A nanobody against the RelE toxin

The target is the RelE toxin of a RelEB toxin-antitoxin system from Alphaproteobacteria.

Target sequence: MVERLVTVVETAQFLRRAKAVGLADAERAELVTALASDPAAGVPLGGGLYKMRFGRPGGGKSGGWRVLHFYRRQDLPVFLLSVFGKNEKANISTAERAALISLCDLIAEAYGRRA

Starting nanobody, numbered sequentially along the chain: QVQLQESGGGLVQAGGSLRLSCAASGRTSNFAAMGWFRQAPGKEREFVAAVTRSGFYKYYADSVKGRFTISRDNAKNTVFLQMNSLKPEDTAVYYCAGRKLVVGGGSYTSEGYWGKGTQVTVSS

Predicted complex (target, then binder):
């Protein structure tokens, strides 16, 4: 059996949100590694959109973060879209979910259309 | 039938600015996401920028970050690309793209729509 690692892309929106919620470089590297190995982690929201909890219980970070990412196929990158802190509502409305799926489809066309 | 029409292209000197517009015409369509691609002669089409309907989620290609800004006016079904600090390397045909979500039976798919393109030429 061959295990494959997928490419993980940190979007500008994700990086801005990571700074705002205190997700430091070390935690970001751990998140990227985890998703490269298990890109379907978390709760599927449909259309390749996932919401996952990240952070260690009892590891000094109470409650952890909630991470929004896109994964559809191993030949496409995983896109880190956003992150929410413990005190934020990570609720994604039906309209926002639809919009994020459509946004990811636009971005994925750049990767799937290369000859 | 929905059509996307770009405008605002033209010739500009390096360091200059242009603002591209893309309007949806025909029957009203709520694009869940819209964006811009570009294609220079002899090169593959590349992604430039995209934005969700709410405007909360934006994504830019690394080559244009800090110089280009994408925005939407949903009342006019129009997406804009403000292009500042233009370089000769930005010379290309710029295409508007939009995606509508099609939902059926608990699954999500999206349909892509493309404009005809507008030429941007940046001279040195």
């Amino acid at each position: 059996m061959v295990e494959r690692l997928v490419t993980v892309v940190e979007t500008a929106q994700f990086l801005r949100r990571a700074k705002a919620v205190g997700l430091a470089d070390a935690e970001r590297a751990e998140l990227v590694t985890a998703l490269a190995s298990d890109p379907a982690a978390g709760v599927p929201l449909g259309g390749g959109l996932y919401k996952m909890r990240f952070g260690r219980p009892g590891g000094g970070k109470s409650g952890g973060w909630r991470v929004l990412h896109f994964y559809r196929r191993q030949d496409l990158p995983v896109f880190l879209l956003s992150v929410f802190g413990k005190n934020e509502k990570a609720n994604i409305s039906t309209a926002e979910r639809a919009a994020l799926i459509s946004l990811c489809d636009l971005i994925a066309e750049a990767y799937g259309r290369r000859a | 039938q929905v059509q996307l029409q770009e405008s605002g292209g033209g010739l500009v000197q390096a360091g200059g600015s242009l603002r591209l517009s893309c309007a949806a015409s025909g029957r009203t369509s709520n694009f869940a996401a819209m964006g811009w691609f570009r294609q220079a002669p002899g090169k593959e089409r590349e992604f430039v920028a995209a934005v969700t309907r709410s405007g909360f989620y934006k994504y830019y290609a690394d080559s244009v970050k800090g110089r280009f800004t994408i925005s939407r006016d949903n009342a006019k079904n129009t997406v804009f690309l403000q292009m500042n600090s233009l370089k000769p390397e930005d010379t290309a045909v710029y295409y508007c793209a939009g995606r509508k979500l099609v939902v059926g039976g608990g699954s999500y798919t999206s349909e892509g729509y493309w404009g005809k393109g507008t030429q941007v030429t940046v001279s040195s």

All structures here are computer models, and all binding effects are predictions drawn from them rather than measurements.

Round 1 applies Ala32Phe/Arg99Val to the starting design, for a predicted loss. In the baseline, Ala32 of CDR1 rests on target Ala99, and Arg99 of CDR3 forms salt bridges with target Asp105 and Glu109. The variant has no reliable pose. Phenylalanine may fit poorly, and valine cannot pair with acids, but the two effects cannot be separated.

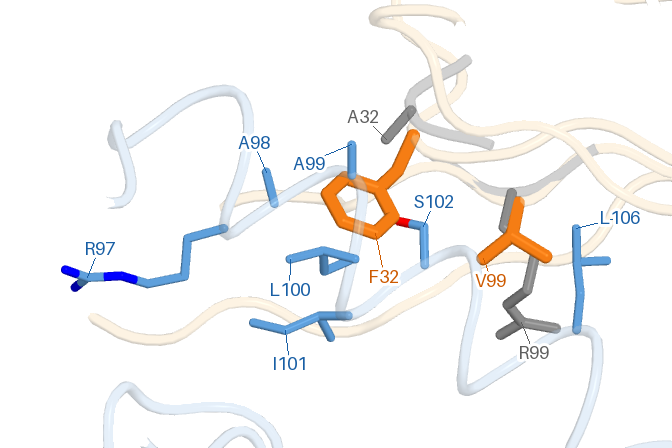
Ala32Phe/Arg99Val overlaid on the baseline pose near target Ala99, Ser102 and Leu106, with old side chains gray, new ones orange and target residues blue. Dashes in these pictures mark polar contacts in a single prediction; the text follows the consensus of the predictions, so the two can differ.

Round 2, Met34Val/Phe56Asp, leaves predicted binding about the same. Binder residue 34 only grazes target Leu106 in either form. In CDR2, Asp56 replaces a ring that did little at the interface and brings a negative charge near target Glu96, while binder Ala32 slips off target Ala99. The baseline stands.

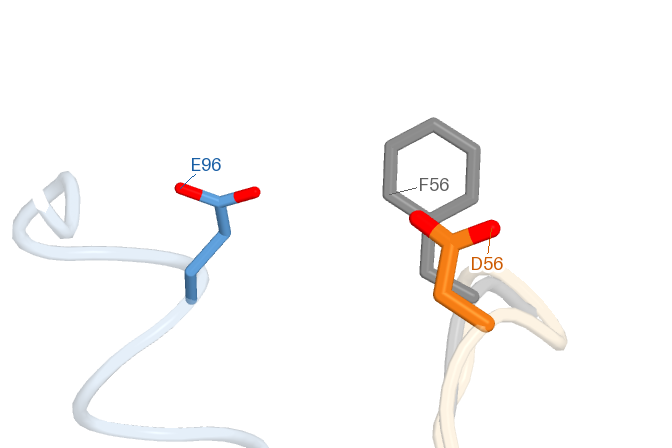
Phe56Asp beside target Glu96.

Round 3 tries Phe56Glu/Gly112Asp, and predicted binding is stronger. Glutamate, longer than aspartate, hydrogen-bonds to target Gln13, although it too lies near target Glu96. CDR3 residue 112 has no steady contact before or after. Elsewhere, binder Phe47 and Ala50 settle against target Leu106, and binder Arg45 is no longer close to the like-charged target Arg113. The hydrogen bond plausibly contributes, and both edits enter the baseline.

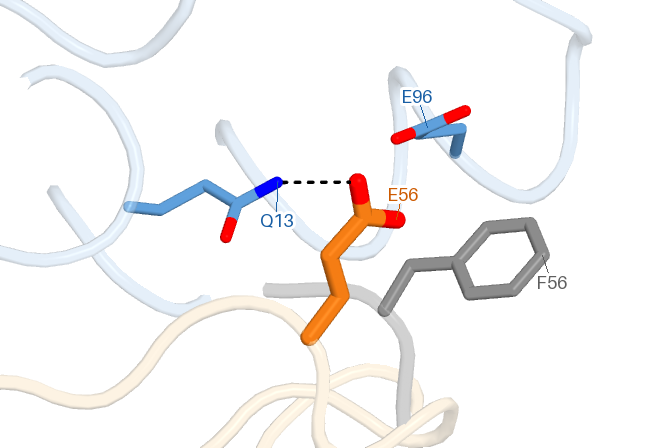
Phe56Glu with target Gln13 and Glu96.

Ala50Trp/Tyr57His, in round 4, brings a large predicted loss. Both sites are in CDR2, where Ala50 sits against target Leu106 and Tyr57 lies across target Gln13, Leu81 and Leu100. No dependable pose emerges. Tryptophan probably needs more room than the alanine site offers, and the smaller, more polar histidine may cover the leucines less well.

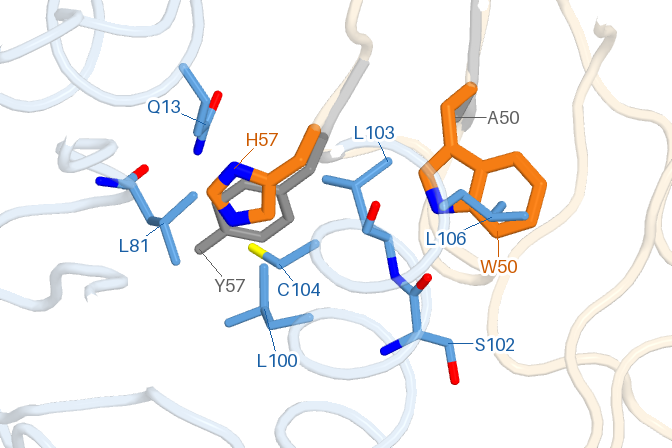
Ala50Trp/Tyr57His overlaid on the baseline pose, with target Gln13, Leu81, Leu100 and Leu106.

With Arg99Asn/Ser110Arg in round 5, no clear change in binding is predicted. Asn99 gives up the arginine's packing on target Asp105 and Leu106 but hydrogen-bonds to target Ser102. Arg110, at a previously idle CDR3 site, forms salt bridges with target Asp105 and Glu109 while approaching the like-charged target Arg72. One arginine may be standing in for the other. Neither edit is kept.

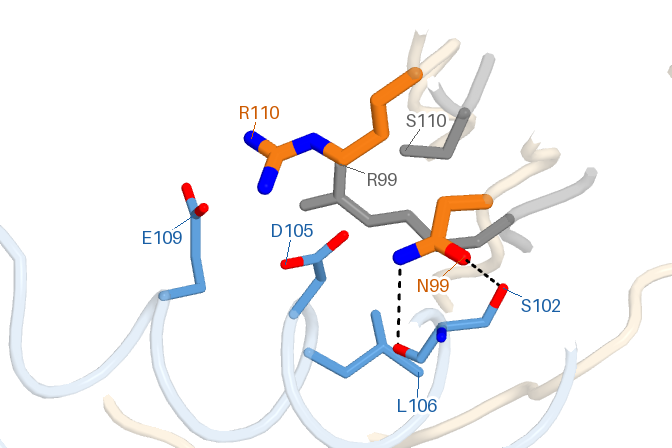
Arg99Asn/Ser110Arg with target Ser102, Asp105, Leu106 and Glu109.

The round 6 variant, Ala32Arg/Leu101Ala, is expected to be a stronger binder. Arg32 packs on target Ala98 as well as Ala99, a use of arginine's long chain rather than its charge. In CDR3, Leu101 lay against target Ala98 alone, whereas Ala101 also reaches target Ile101 and Ser102, with a backbone hydrogen bond to the serine. The smaller residue seems to let the loop approach the helix more closely. The pair is carried forward.

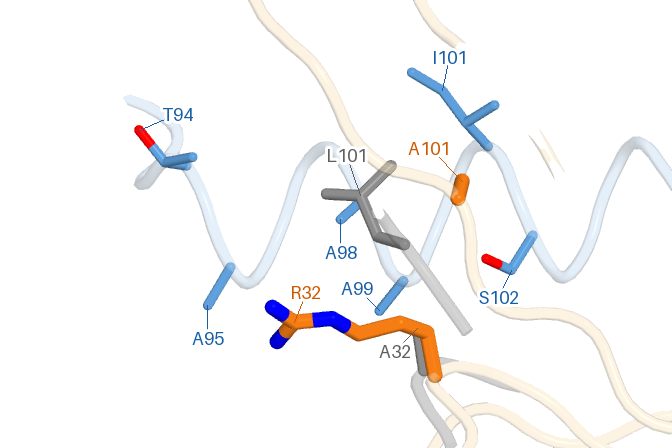
Ala32Arg/Leu101Ala with target Ala98, Ala99, Ile101 and Ser102.

Round 7 makes the conservative edits Glu56Asp/Tyr59Phe, and predicted binding is weaker. The shortened acid loses its hydrogen bond to target Gln13. In CDR2, Phe59 stays on target Ile107 but trades target Phe79 for Thr11, Leu81 and Leu103, and binder Phe47 leaves target Leu106. Broader packing by the ring may not make up for these losses.

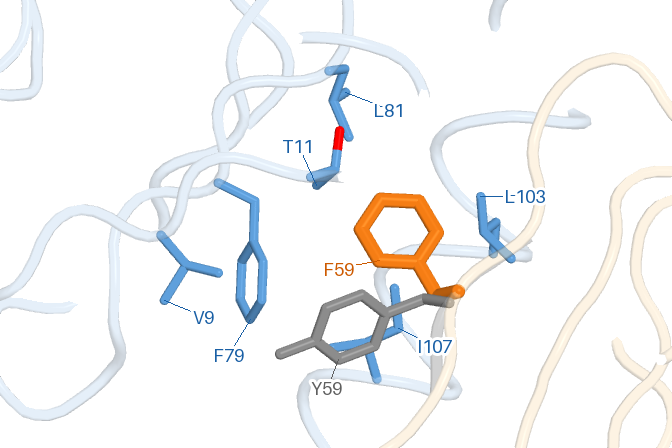
Tyr59Phe with target Thr11, Phe79, Leu81, Leu103 and Ile107.

For Gly35Ser/Tyr59Trp in round 8, the predicted loss is large. Baseline Gly35, in CDR1, lies at the edge of target Leu106, and Tyr59 fits against target Phe79 and Ile107. Both edits add bulk, so crowding is a reasonable guess, but the variant has no trustworthy pose in which to check it.

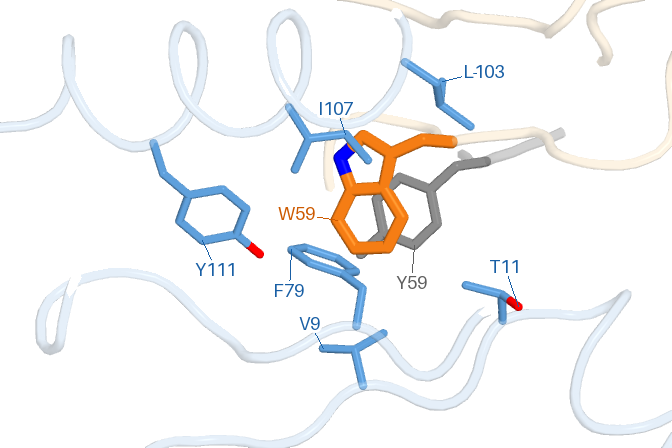
Tyr59Trp with target Val9, Phe79 and Ile107.

Round 9 introduces Tyr59Asn/Tyr108Val, giving much weaker predicted binding. Asparagine is a poor chemical match for the nonpolar target Phe79 and Ile107. Valine cannot reproduce the hydrogen bonds from Tyr108, in CDR3, to target Arg72 and Asp105. The model finds no convincing pose, and either substitution could be responsible.

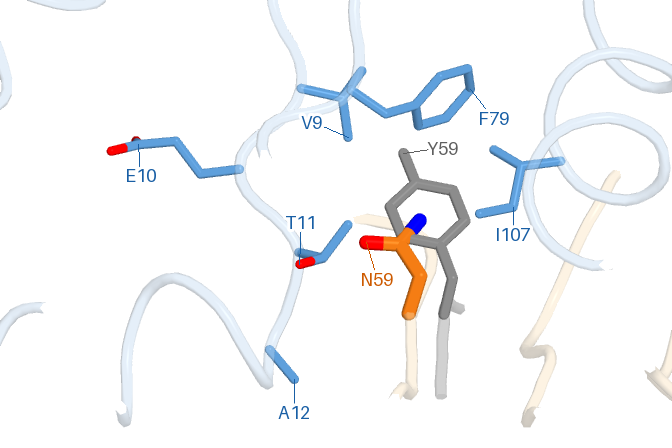
Tyr59Asn with target Val9, Thr11, Phe79 and Ile107.

In round 10, Arg53Trp/Gly106Leu yields a predicted gain. Trp53 in CDR2 only brushes target Ala95 and Ala99, where arginine had no steady contact. The binder's new Leu106, in CDR3, packs on target Leu45 and Gly46, a strand that glycine hardly reached. Neighbouring binder Gly105 gains a backbone hydrogen bond to target Arg97, though binder Ala101 stops packing on target Ser102. The CDR3 contacts are the likelier explanation, and both edits join the baseline.

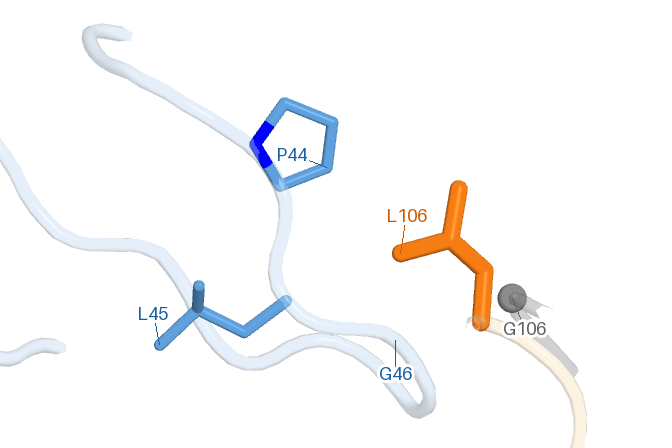
Gly106Leu with target Pro44, Leu45 and Gly46.

Round 11, Thr52Asp/Lys100Arg, is expected to give a weaker binder. Thr52 in CDR2 packs on target Ala99 and Leu103, while aspartate scarcely meets them, probably because a carboxylate prefers water to a nonpolar surface. Residue 100 in CDR3 remains marginal to target Ser102, so position 52 is the more likely cause.

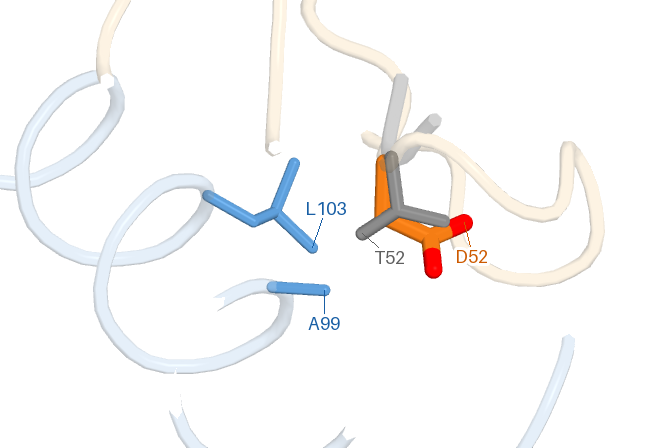
Thr52Asp with target Ala99 and Leu103.

Predicted binding holds level in round 12 with Val102Thr/Tyr108Val. CDR3 residue 102 makes no steady contact in either form. Val108 loses the tyrosine's packing and hydrogen bond with target Arg72, but keeps target Gly47 and Ile101 and adds Gly46. Nonpolar packing appears sufficient here, which shifts suspicion for round 9 toward Tyr59Asn, although the baseline has changed since. The edits are not retained.

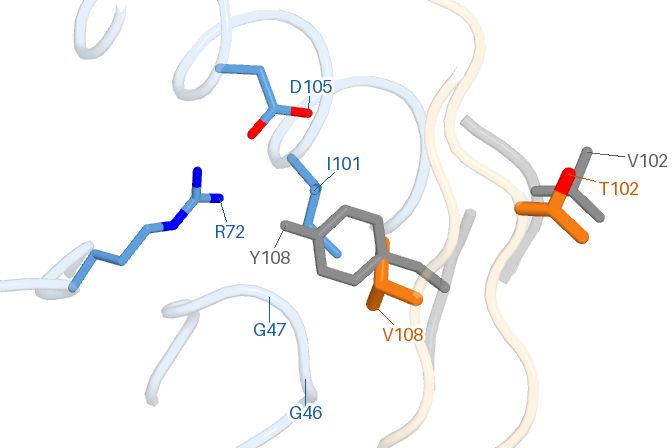
Val102Thr/Tyr108Val with target Gly46, Gly47, Arg72 and Ile101.

Round 13 tests Thr28Asp/Tyr108Val, with essentially no predicted change. Residue 28 of CDR1 has no lasting contact with the target, and Val108 again lies on target Gly46, Gly47 and Ile101. The same result with a different partner edit supports valine as a substitute, but the baseline keeps its tyrosine.

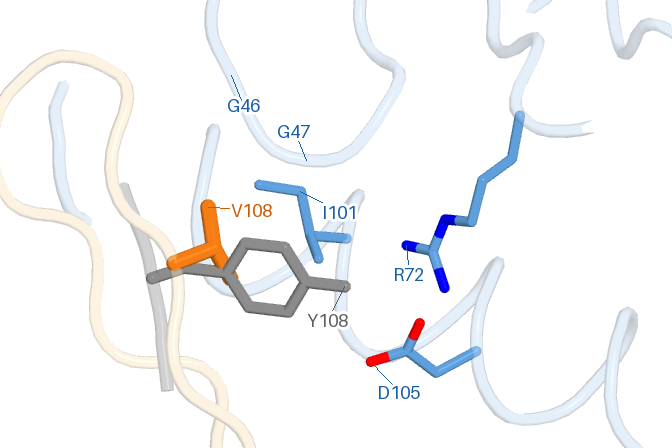
Tyr108Val with target Gly46, Gly47, Arg72 and Ile101.

A large predicted loss follows Ala33Met/Arg99Asn in round 14, and the binder has no well-defined pose. Baseline Ala33, in CDR1, sits against target Ser102 and Leu103, where methionine may not fit. Asn99 removes the salt bridges to target Asp105 and Glu109. It was tolerated in round 5, but there binder Arg110 was present to meet those acids.

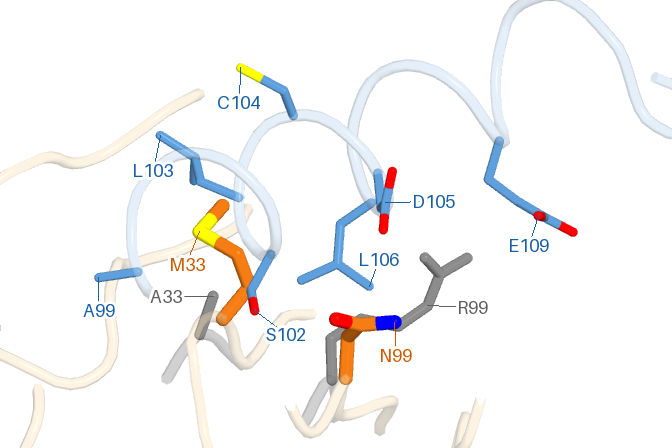
Ala33Met/Arg99Asn overlaid on the baseline pose, with target Ser102, Leu103, Asp105 and Glu109.

Round 15 applies Phe31Leu/Glu111Ser, and expected binding is much as before. Neither site, in CDR1 and CDR3 respectively, engages the target steadily. Binder Tyr108 gains a hydrogen bond to target Asp105 while binder Arg99 loses its salt bridge to target Glu109, changes that may offset each other. The baseline is unchanged.

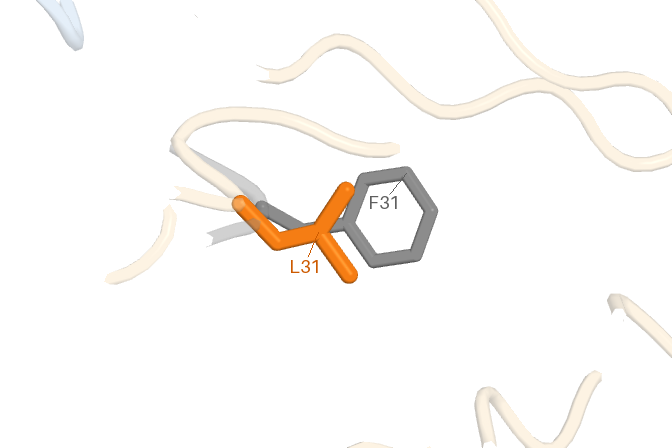
Phe31Leu, with no target residue near enough to be drawn.

Ala101Leu/Tyr108Phe, in round 16, is expected to be a much weaker binder. Leu101 touches the same target residues as alanine, Ala98 and Ile101. Phe108, lacking the hydroxyl, loses target Arg72 and Ile101 and keeps only Gly47. Binder Leu106 also leaves target Gly46, and binder Tyr57 leaves target Leu81. Since valine manages without a hydroxyl, a displaced loop, perhaps pushed by the larger Leu101, is a better explanation than the missing hydrogen bond alone.

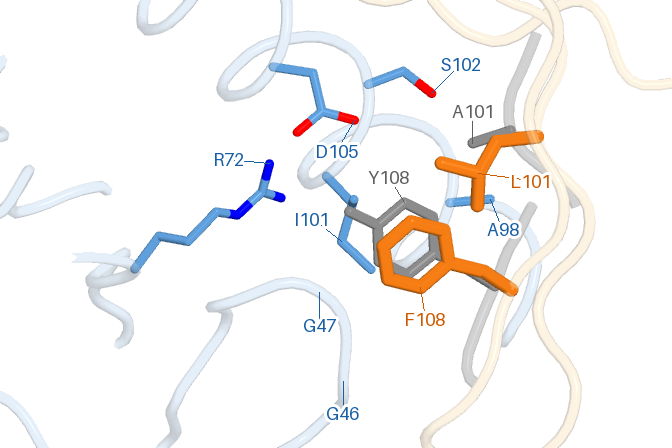
Ala101Leu/Tyr108Phe with target Gly47, Arg72, Ala98 and Ile101.

In round 17, Tyr108Ser/Ser110Asn makes predicted binding far weaker. Neither new side chain holds a steady contact. Binder Val103 comes away from target Arg97 and Ala98, and binder Arg99 loses its salt bridge to target Glu109. Serine is probably too small and polar to anchor CDR3 against target Ile101.

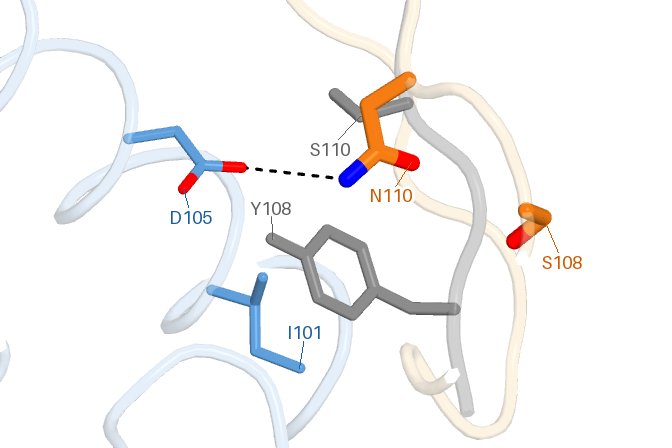
Tyr108Ser/Ser110Asn near target Ile101 and Asp105, with the baseline binder overlaid on the variant's pose.

Round 18 combines Trp53Arg/Tyr108Thr, for a large predicted loss. Arg53 gives up the tryptophan's light contact with target Ala95 and Ala99, and Thr108 finds no steady partner. Binder Phe47 and Ala50 leave target Leu106, and binder Tyr57 leaves target Leu81. Threonine has nearly the shape of valine, so its polarity may be the problem, though the reversal at position 53 could share the blame.

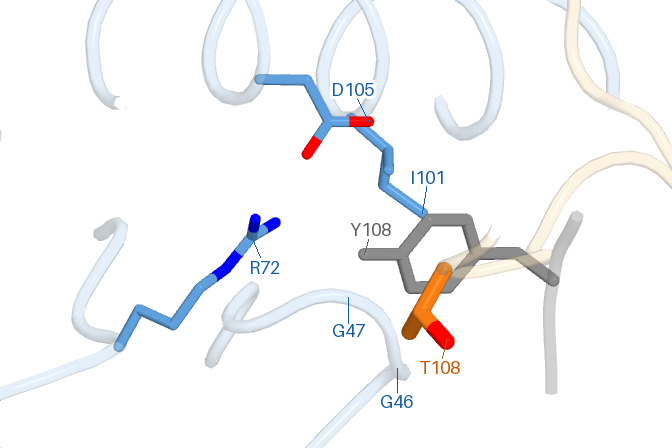
Tyr108Thr with target Gly46, Gly47, Arg72 and Ile101.

The best design overall is the round 10 baseline, carrying Ala32Arg/Arg53Trp/Phe56Glu/Leu101Ala/Gly106Leu/Gly112Asp. Its predicted binding is much stronger than that of the starting nanobody, and its interface is modelled with moderate confidence.

Final sequence: QVQLQESGGGLVQAGGSLRLSCAASGRTSNFRAMGWFRQAPGKEREFVAAVTWSGEYKYYADSVKGRFTISRDNAKNTVFLQMNSLKPEDTAVYYCAGRKAVVGGLSYTSEDYWGKGTQVTVSS

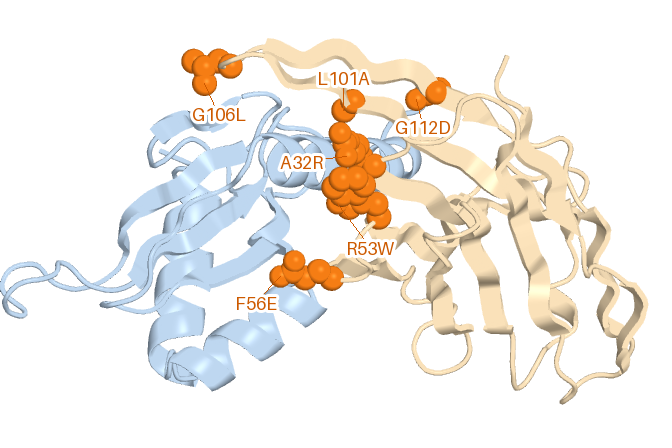
The final complex, with the target pale blue, the binder pale orange and side chains that differ from the start shown as orange spheres.

The predictions favor a binder that fits closely along the target helix from Arg97 to Ala110. Small residues suit binder positions 33, 50 and 101, and Thr52 covers target Ala99 and Leu103. Framework Phe37 and Phe47 lie on target Leu106, while Tyr57 and Tyr59 extend the nonpolar contact to target Leu81 and Phe79. Around this core, the favored design has arginine at 99 for target Asp105 and Glu109, an arginine at 32 lying over target Ala98 and Ala99, and glutamate at 56 to reach target Gln13. In CDR3, leucine at 106 covers target Leu45 and Gly46, and position 108 needs to stay packed on target Ile101, as tyrosine and valine do.

Because the edits came in pairs, each preference is an inference. The predictions argue against added bulk at binder positions 33, 35, 50 and 101, an acid at 52, replacing the tyrosines at 57 and 59, phenylalanine or small polar residues at 108, and removing Arg99 without supplying another partner for the target's acids.